Engineer: This site on a Fusobacterium PRD domain-containing protein mixes greasy helical surface with acidic side chains, so a nanobody must cover one without burying the other unpaired.

The target is MKELLKDVQTRLKMSDEEFDMYLPDAEHTTKILKEEKIEFLPDFKLVFYAHMISLAKRLKEDIALDCGDDCPEDEVEREAIEVSEKIIIPLAEKYKRDLNRMEIVLAAIQLQLAMEMQKEN

The starting nanobody, our initial baseline, is QVQLVESGGGLVQAGGSLRLSCVVSGSVSFVFSMGWYRQAPGKQRELVAAIYYFDVPRYVDSVKGRFTISKDNAKKTVYLQMNSLKPEDTADYFCNLRKGPREDNHVWGQGTQVTVSS

Computed backbone of the complex, before any changes:
């Protein structure tokens, strides 16, 4: 985990000080993934944690992603949406932001891929 | 509506190389992944390689190190470079586009035959 988080910090080009602010959010994410028994292959894990730290930063900075008219909500199964909500709703509450549907869907897409890959093994 | 057109298949000697191309035409709002599947006679269609929208590739173990998937977004094209080809690579190769991670969101090309002679 520590080695992965260093790679995430490098990918995001964050200072130690900035990245340390989001470590609790990474720990929260890890807790939910463990409870839901979701495992990522290494390269996919790096991308997912990079996404979740970027999401936490967008919440802190009050930056909303905009899907316009083409939100891919119909492309994701309910199970993956539910896991995404378990991760993201507490983060939105922590940063005092409204829930952003695009954030839920984008994280759910990667979660569903991880679930699909686990079933193939 | 989106369509996929494959090219680059053919007959090649074992140890040789081929490069498959797949051109995407039409429009699609979100591309989750593009990739290649193959189907040998009497076998089920299987994933060969995929590249996801976050630029991570995936390969089936039997082609790892020999095949390389890549994409050119400007040309709306995905490529499969196949090196060190073996007779067991003989199959119909199908370009695939997924609109999302749901199992029913696949778009298929017509296929291109690859035959590797011993």
């Amino acid at each position: 985990m520590k080695e992965l988080l260093k790679d995430v910090q490098t990918r995001l080009k964050m200072s130690d000080e900035e990245f340390d602010m989001y470590l609790p959010d990474a720990e929260h994410t890890t807790k939910i993934l463990k409870e839901e028994k979701i495992e990522f292959l290494p390269d996919f894990k790096l991308v997912f944690y990079a996404h979740m730290i970027s999401l936490a930063k967008r919440l802190k900075e009050d930056i909303a992603l905009d899907c316009g008219d083409d939100c891919p909500e119909d492309e994701v199964e309910r199970e993956a949406i539910e896991v995404s909500e378990k991760i993201i709703i507490p983060l939105a509450e922590k940063y005092k932001r409204d829930l952003n549907r695009m954030e839920i869907v984008l994280a759910a897409i990667q979660l569903q891929l991880a679930m699909e890959m686990q079933k193939e093994n | 509506q989106v369509q996929l057109v494959e090219s680059g298949g053919g007959l090649v000697q074992a140890g040789g190389s081929l490069r498959l191309s797949c051109v995407v035409s039409g429009s699609v709002s979100f591309v989750f992944s593009m990739g290649w599947y193959r189907q040998a006679p009497g076998k089920q269609r299987e994933l060969v390689a995929a590249i996801y929208y976050f630029d991570v590739p995936r390969y089936v173990d039997s082609v790892k190190g020999r095949f390389t998937i890549s994409k050119d977004n400007a040309k709306k094209t995905v490529y499969l470079q196949m090196n060190s080809l073996k007779p067991e690579d003989t199959a119909d190769y199908f370009c695939n586009l997924r609109k999302g991670p749901r199992e029913d969101n696949h778009v298929w090309g017509q296929g291109t035959q690859v035959t590797v002679s011993s």

Analyst: The structures and outcomes here are computed, with no laboratory measurement behind them. Numbering runs sequentially along each chain, without an antibody scheme.

Engineer: Consider V56T in CDR2, where our Val56 rests against the target's Asp43 and Phe44. Does it raise, lower or preserve predicted binding?

Analyst: It roughly preserves it. Threonine keeps the Phe44 contact but loses Asp43, and its valine-like shape probably suffices. The baseline stays.

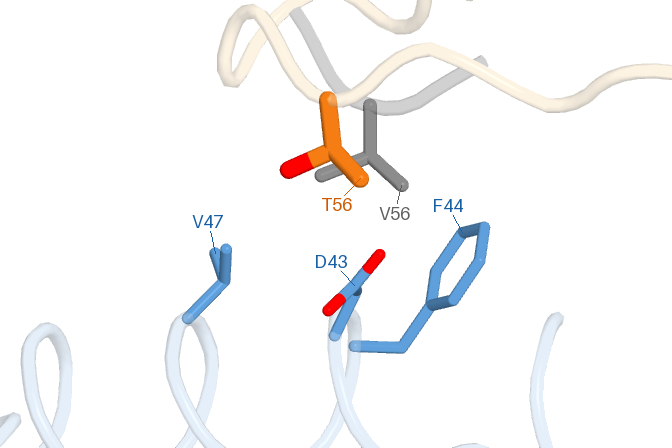
V56T beside target Asp43, Phe44 and Val47, with the old side chain gray, the new one orange and target residues blue. The close-ups each come from a single predicted structure, whose polar contacts are dashed; the text goes by what most predictions agree on, which may be fewer bonds.

Engineer: Our Arg58, also in CDR2, touches target Met117 and forms a salt bridge with Glu120. Does R58G cost us anything?

Analyst: Yes, predicted binding falls sharply, and no reliable pose emerges. Glycine removes both charge and packing, and either could matter.

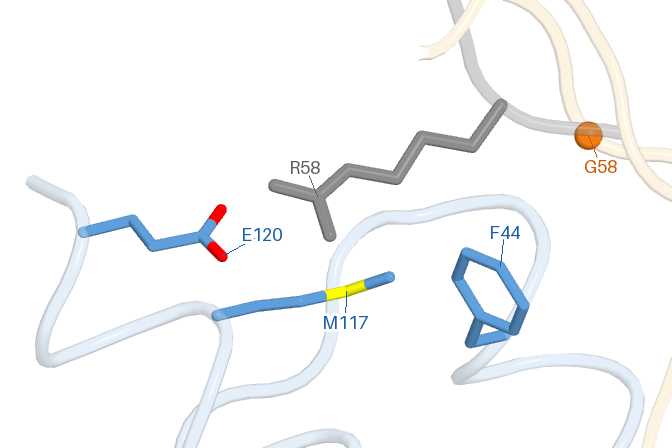
R58G with target Phe44, Met117 and Glu120.

Engineer: Our Tyr52 in CDR2 lies against target Phe44, Leu113 and Met117. Tell me what Y52M does to affinity.

Analyst: It lowers predicted affinity greatly, leaving the placement uncertain. Methionine is hydrophobic, but a flexible chain probably cannot replace a flat ring here.

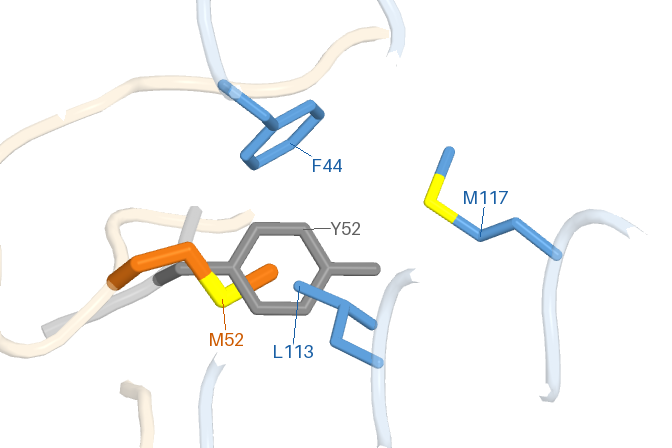
Y52M with target Phe44, Leu113 and Met117.

Engineer: Take Y52S, replacing that same ring. Does binding rise, fall or hold?

Analyst: It falls steeply in the prediction, again without a dependable pose. Neither a hydroxyl nor a greasy chain substitutes, which suggests the ring matters.

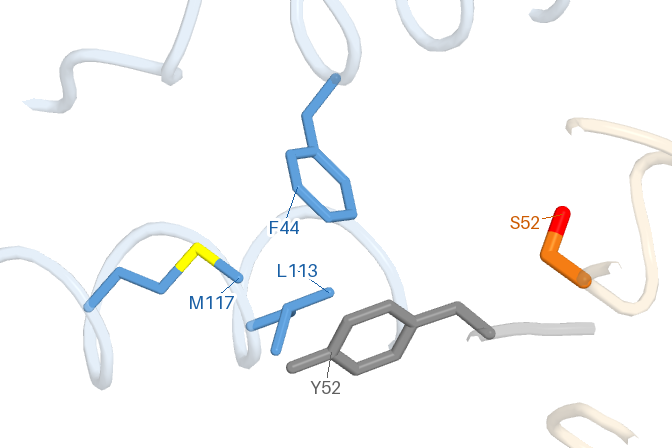
Y52S with target Phe44, Leu113 and Met117.

Engineer: Is there a cost to V56P, at our valine touching target Asp43 and Phe44?

Analyst: Yes, a large predicted loss, with no settled pose. Unlike threonine, proline removes the backbone NH and restricts the chain, which may distort CDR2.

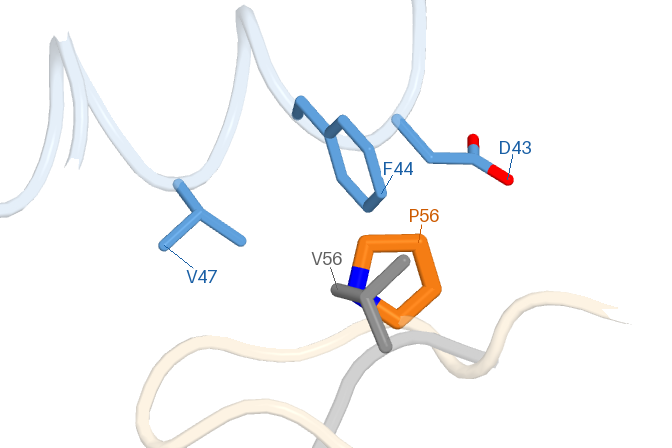
V56P with target Asp43, Phe44 and Val47.

Engineer: Our Gly100 in CDR3 only grazes target Glu75. What does G100R do to affinity?

Analyst: It lowers predicted affinity, and the pose becomes doubtful. Despite the nearby acid, the loop may need glycine's flexibility or small size.

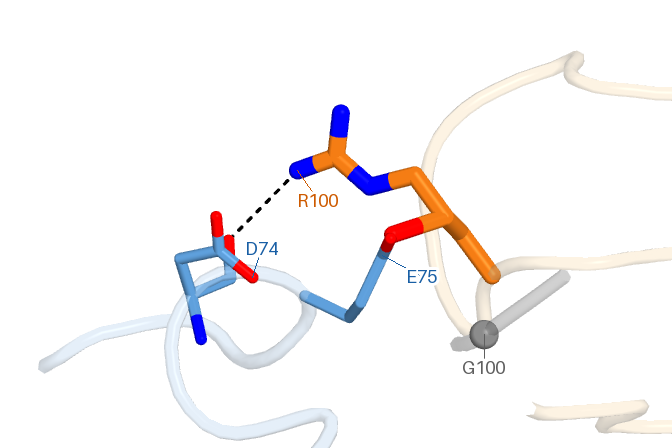
G100R with target Asp74 and Glu75.

Engineer: Consider F30V in CDR1, where our Phe30 sits on target Pro72 and Ile109. Which way does binding go?

Analyst: Down, in the prediction, with no trustworthy placement. Valine is probably too short to span both residues.

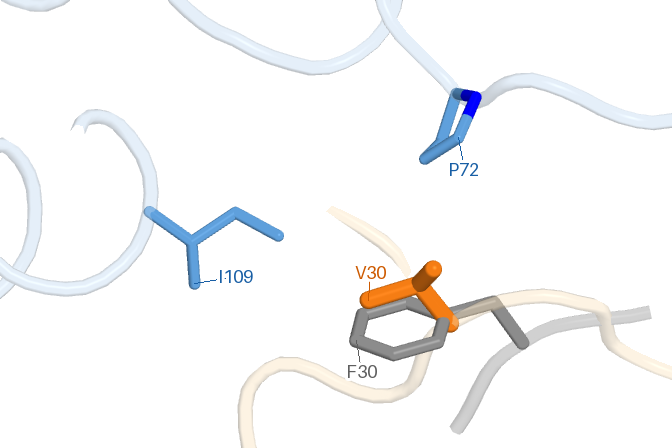
F30V with target Pro72 and Ile109.

Engineer: Our Asn105 in CDR3 hydrogen-bonds to target Glu75. Does N105D cost us?

Analyst: Yes, predicted binding drops and the pose is unresolved. Aspartate replaces a hydrogen-bond donor with a negative charge, which likely repels the glutamate.

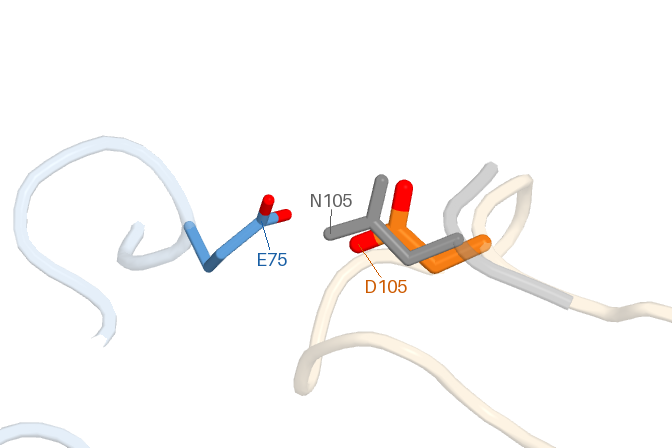
N105D with target Glu75.

Engineer: Our Pro101 in CDR3 contacts target Glu75, Ile109 and Gln112. Tell me what P101F does to affinity.

Analyst: It raises predicted affinity, and this variant becomes the baseline. Phe101 keeps Ile109 and Gln112, reaches Leu113 and makes a backbone hydrogen bond to Glu75, although our Arg102 stops packing against that glutamate. Wider hydrophobic coverage and a freed backbone NH may both help.

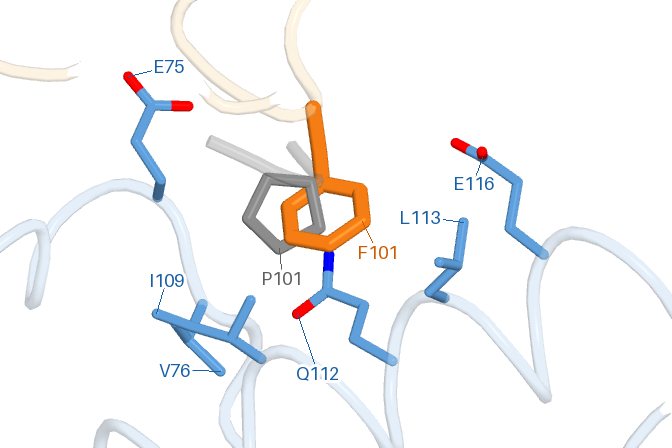
P101F with target Glu75, Ile109, Gln112 and Leu113.

Engineer: Take F54Y in CDR2, where our Phe54 meets target Phe44, Val47 and Leu113. Is binding raised, lowered or preserved?

Analyst: Predicted binding is much lower, with no convincing pose. The added hydroxyl may make the rigid side chain too long.

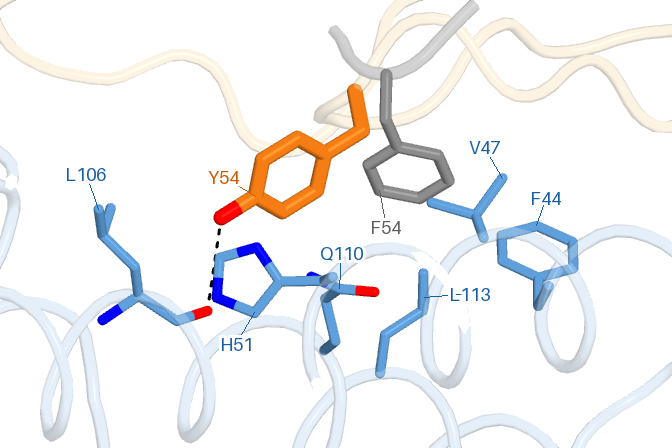
F54Y with target Phe44, Val47, Gln110 and Leu113.

Engineer: Our Arg102 in CDR3 now just brushes target Glu75. Do we pay anything for R102N?

Analyst: Yes, predicted binding weakens, and Asn102 has no lasting target contact. So faint an original contact hardly explains that, though longer-range attraction to the acidic surface might.

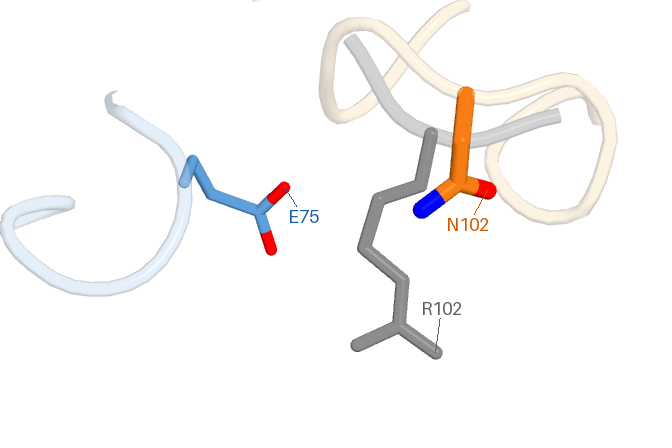
R102N with target Glu75.

Engineer: Our Phe101 covers target Ile109, Gln112 and Leu113, and its backbone bonds to Glu75. How does F101Y affect affinity?

Analyst: It lowers predicted affinity. Tyr101 lies against Glu75, Val76, Glu77 and Gln112 and hydrogen-bonds to Glu77, but leaves Ile109 and Leu113. The new bond apparently does not repay the lost hydrophobic packing.

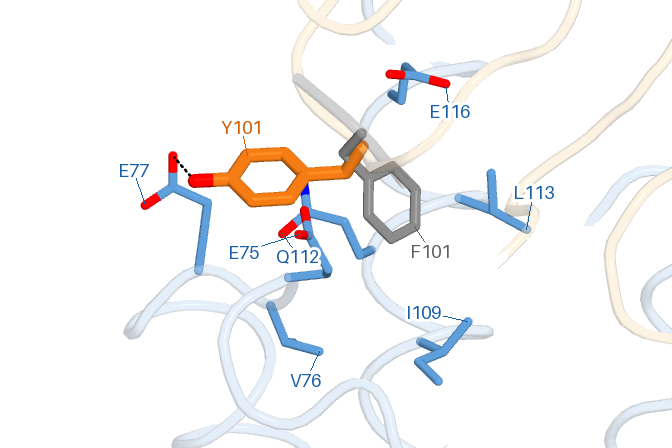
F101Y with target Glu75, Glu77, Ile109 and Leu113.

Engineer: Consider N105R, at our asparagine that hydrogen-bonds to target Glu75. Does binding rise, fall or hold?

Analyst: It rises in the prediction, giving a new baseline. Arg105 packs against Glu75 and forms a salt bridge with it. Together with the aspartate variant, this points to charge complementarity.

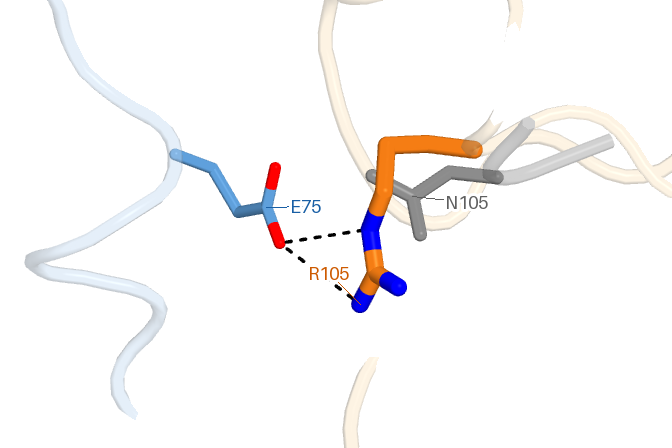
N105R with target Glu75.

Engineer: Does R58Y cost anything, given our arginine's contact with target Met117 and bridge to Glu120?

Analyst: Yes, predicted binding drops heavily. Tyr58 touches Leu41 and Phe44 instead, while our Tyr53 and Phe101 both lose target Ile109. Glycine and tyrosine each forfeit the salt bridge, so it probably helps position the nanobody.

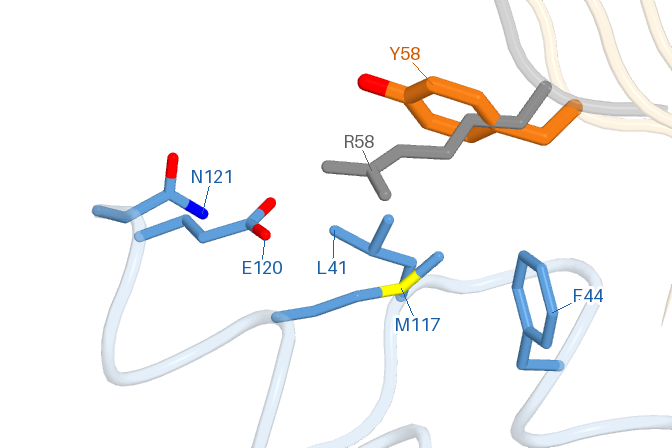
R58Y with target Leu41, Phe44, Met117 and Glu120.

Engineer: On this baseline our Phe54 touches target Phe44, Val47, Gln110 and Leu113. What does F54Y do to affinity here?

Analyst: It again lowers predicted affinity greatly. Tyr54 keeps Val47 and Gln110 and hydrogen-bonds to the latter, but loses Phe44 and Leu113. Our Tyr53 and Phe101 also leave target Ile109, suggesting that accommodating the hydroxyl disturbs the wider interface.

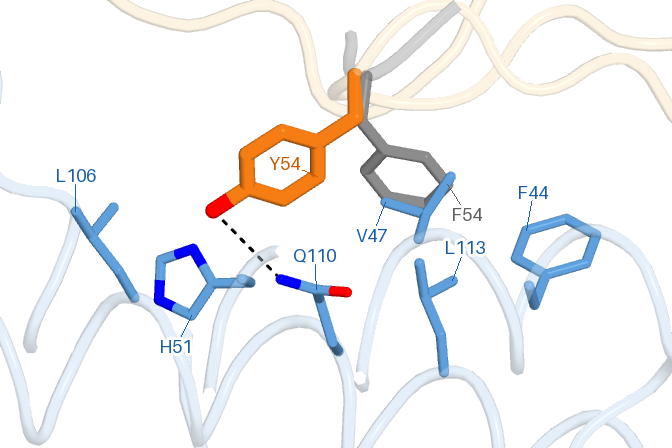
F54Y with target Phe44, Val47, Gln110 and Leu113.

Engineer: Take F32L in CDR1, where our Phe32 contacts target Ile109 and Leu113. Which way does binding move?

Analyst: Predicted binding goes up, and we carry this forward. Leu32 touches only Leu113. Our Tyr53 moves from target Ile109 to Leu106, and our Phe54 loses target Phe44 and Leu113. These contacts do not explain the gain, though a smaller side chain may ease crowding.

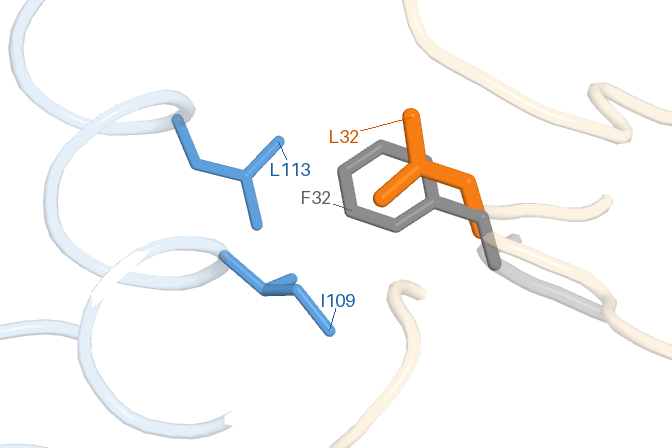
F32L with target Ile109 and Leu113.

Engineer: Our Val56 now contacts target Asp43, Phe44 and Val47. Does V56P carry a cost in this setting?

Analyst: Yes, the predicted loss is again large. Pro56 retains only Asp43, and although our Phe54 regains target Phe44, that does not compensate. Lost packing and a constrained backbone are both plausible causes.

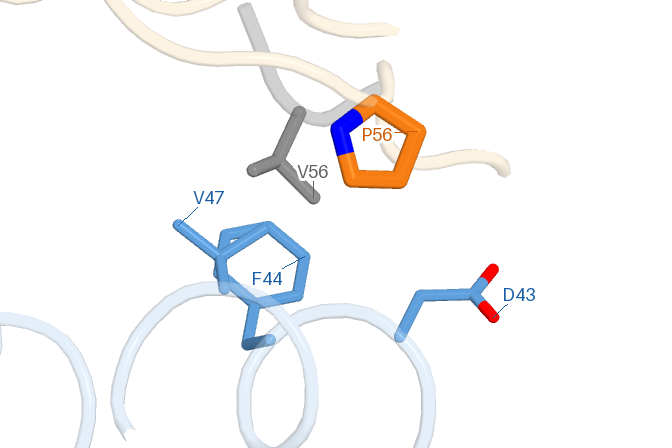
V56P with target Asp43, Phe44 and Val47.

Engineer: Our Phe54 currently touches target Val47 and Gln110. Tell me what F54Q does to affinity.

Analyst: It raises predicted affinity and becomes the baseline. Gln54 keeps Val47, while our Tyr53 trades target Leu106 for Ile109 and Gln110. Glutamine is polar like tyrosine but slimmer and flexible, so it may let its neighbor settle. It is tried only with Leu32 present, and the gain might depend on that.

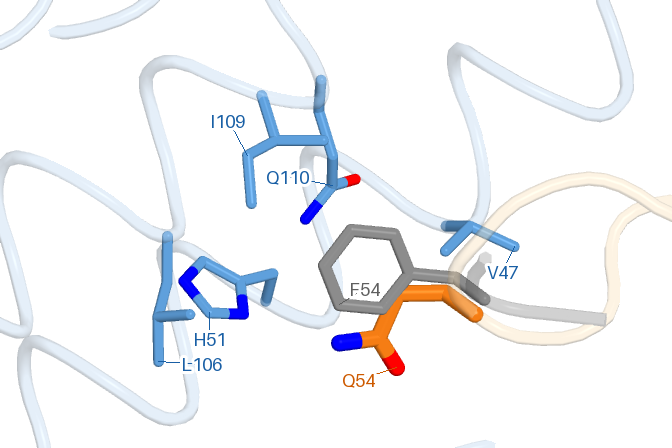
F54Q with target Val47, Leu106, Ile109 and Gln110.

Engineer: Consider F30Y, at our ring on target Pro72 and Ile109. Is binding raised, lowered or preserved?

Analyst: Predicted binding is lowered. Tyr30 touches the same residues, so the contacts offer no explanation. Partly burying an unpaired hydroxyl is one possibility.

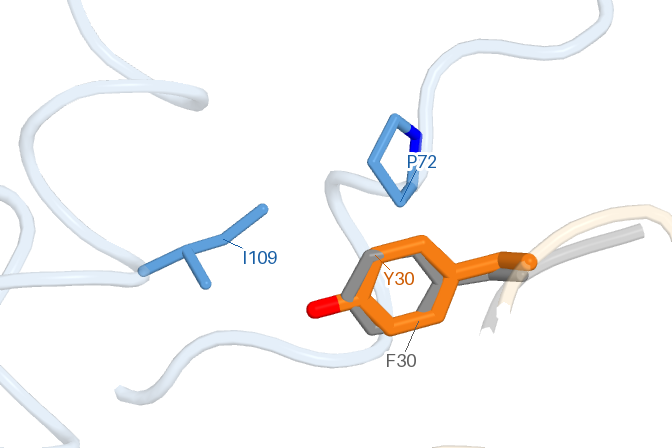
F30Y with target Pro72 and Ile109.

Engineer: Which design comes out best overall?

Analyst: The one carrying F32L+F54Q+P101F+N105R. It is predicted to bind far better than the start, with a confidently modelled interface.

Its sequence is QVQLVESGGGLVQAGGSLRLSCVVSGSVSFVLSMGWYRQAPGKQRELVAAIYYQDVPRYVDSVKGRFTISKDNAKKTVYLQMNSLKPEDTADYFCNLRKGFREDRHVWGQGTQVTVSS

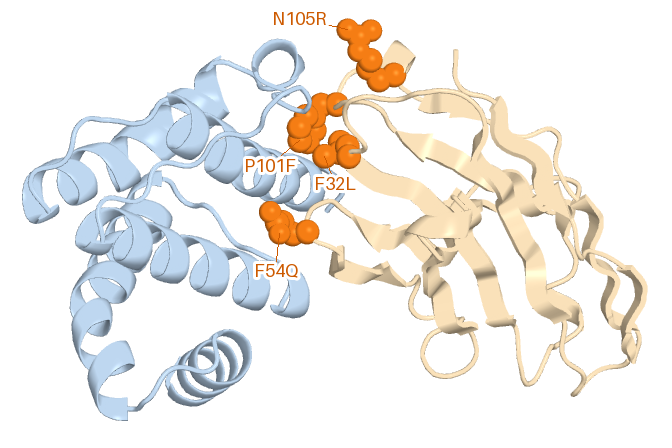
The final complex, with the target pale blue, the nanobody pale orange and side chains that differ from the start as orange spheres.

Engineer: So what does this target want from a binder?

Analyst: The predictions favor hydrophobic coverage flanked by positive charges. Our Tyr52 covers target Phe44, Leu113 and Met117, while our Phe30, Tyr53 and Phe101 gather around target Ile109. Leucine suits our position 32, flexible glutamine suits 54 alongside it, and 56 takes a small branched side chain, valine or threonine.

Our Arg58, Arg98 and Arg105 pair with target Glu120, Glu116 and Glu75 respectively, although Arg98 is never varied. The predictions also favor keeping our Gly100 and Arg102, despite their scant contact.

They argue against shrinking our rings at 30 or 52, giving up the arginine at 58, or placing proline at 56 or an acid at 105. They also disfavor tyrosine at 30, 54 and 101, even where its hydroxyl finds a hydrogen bond.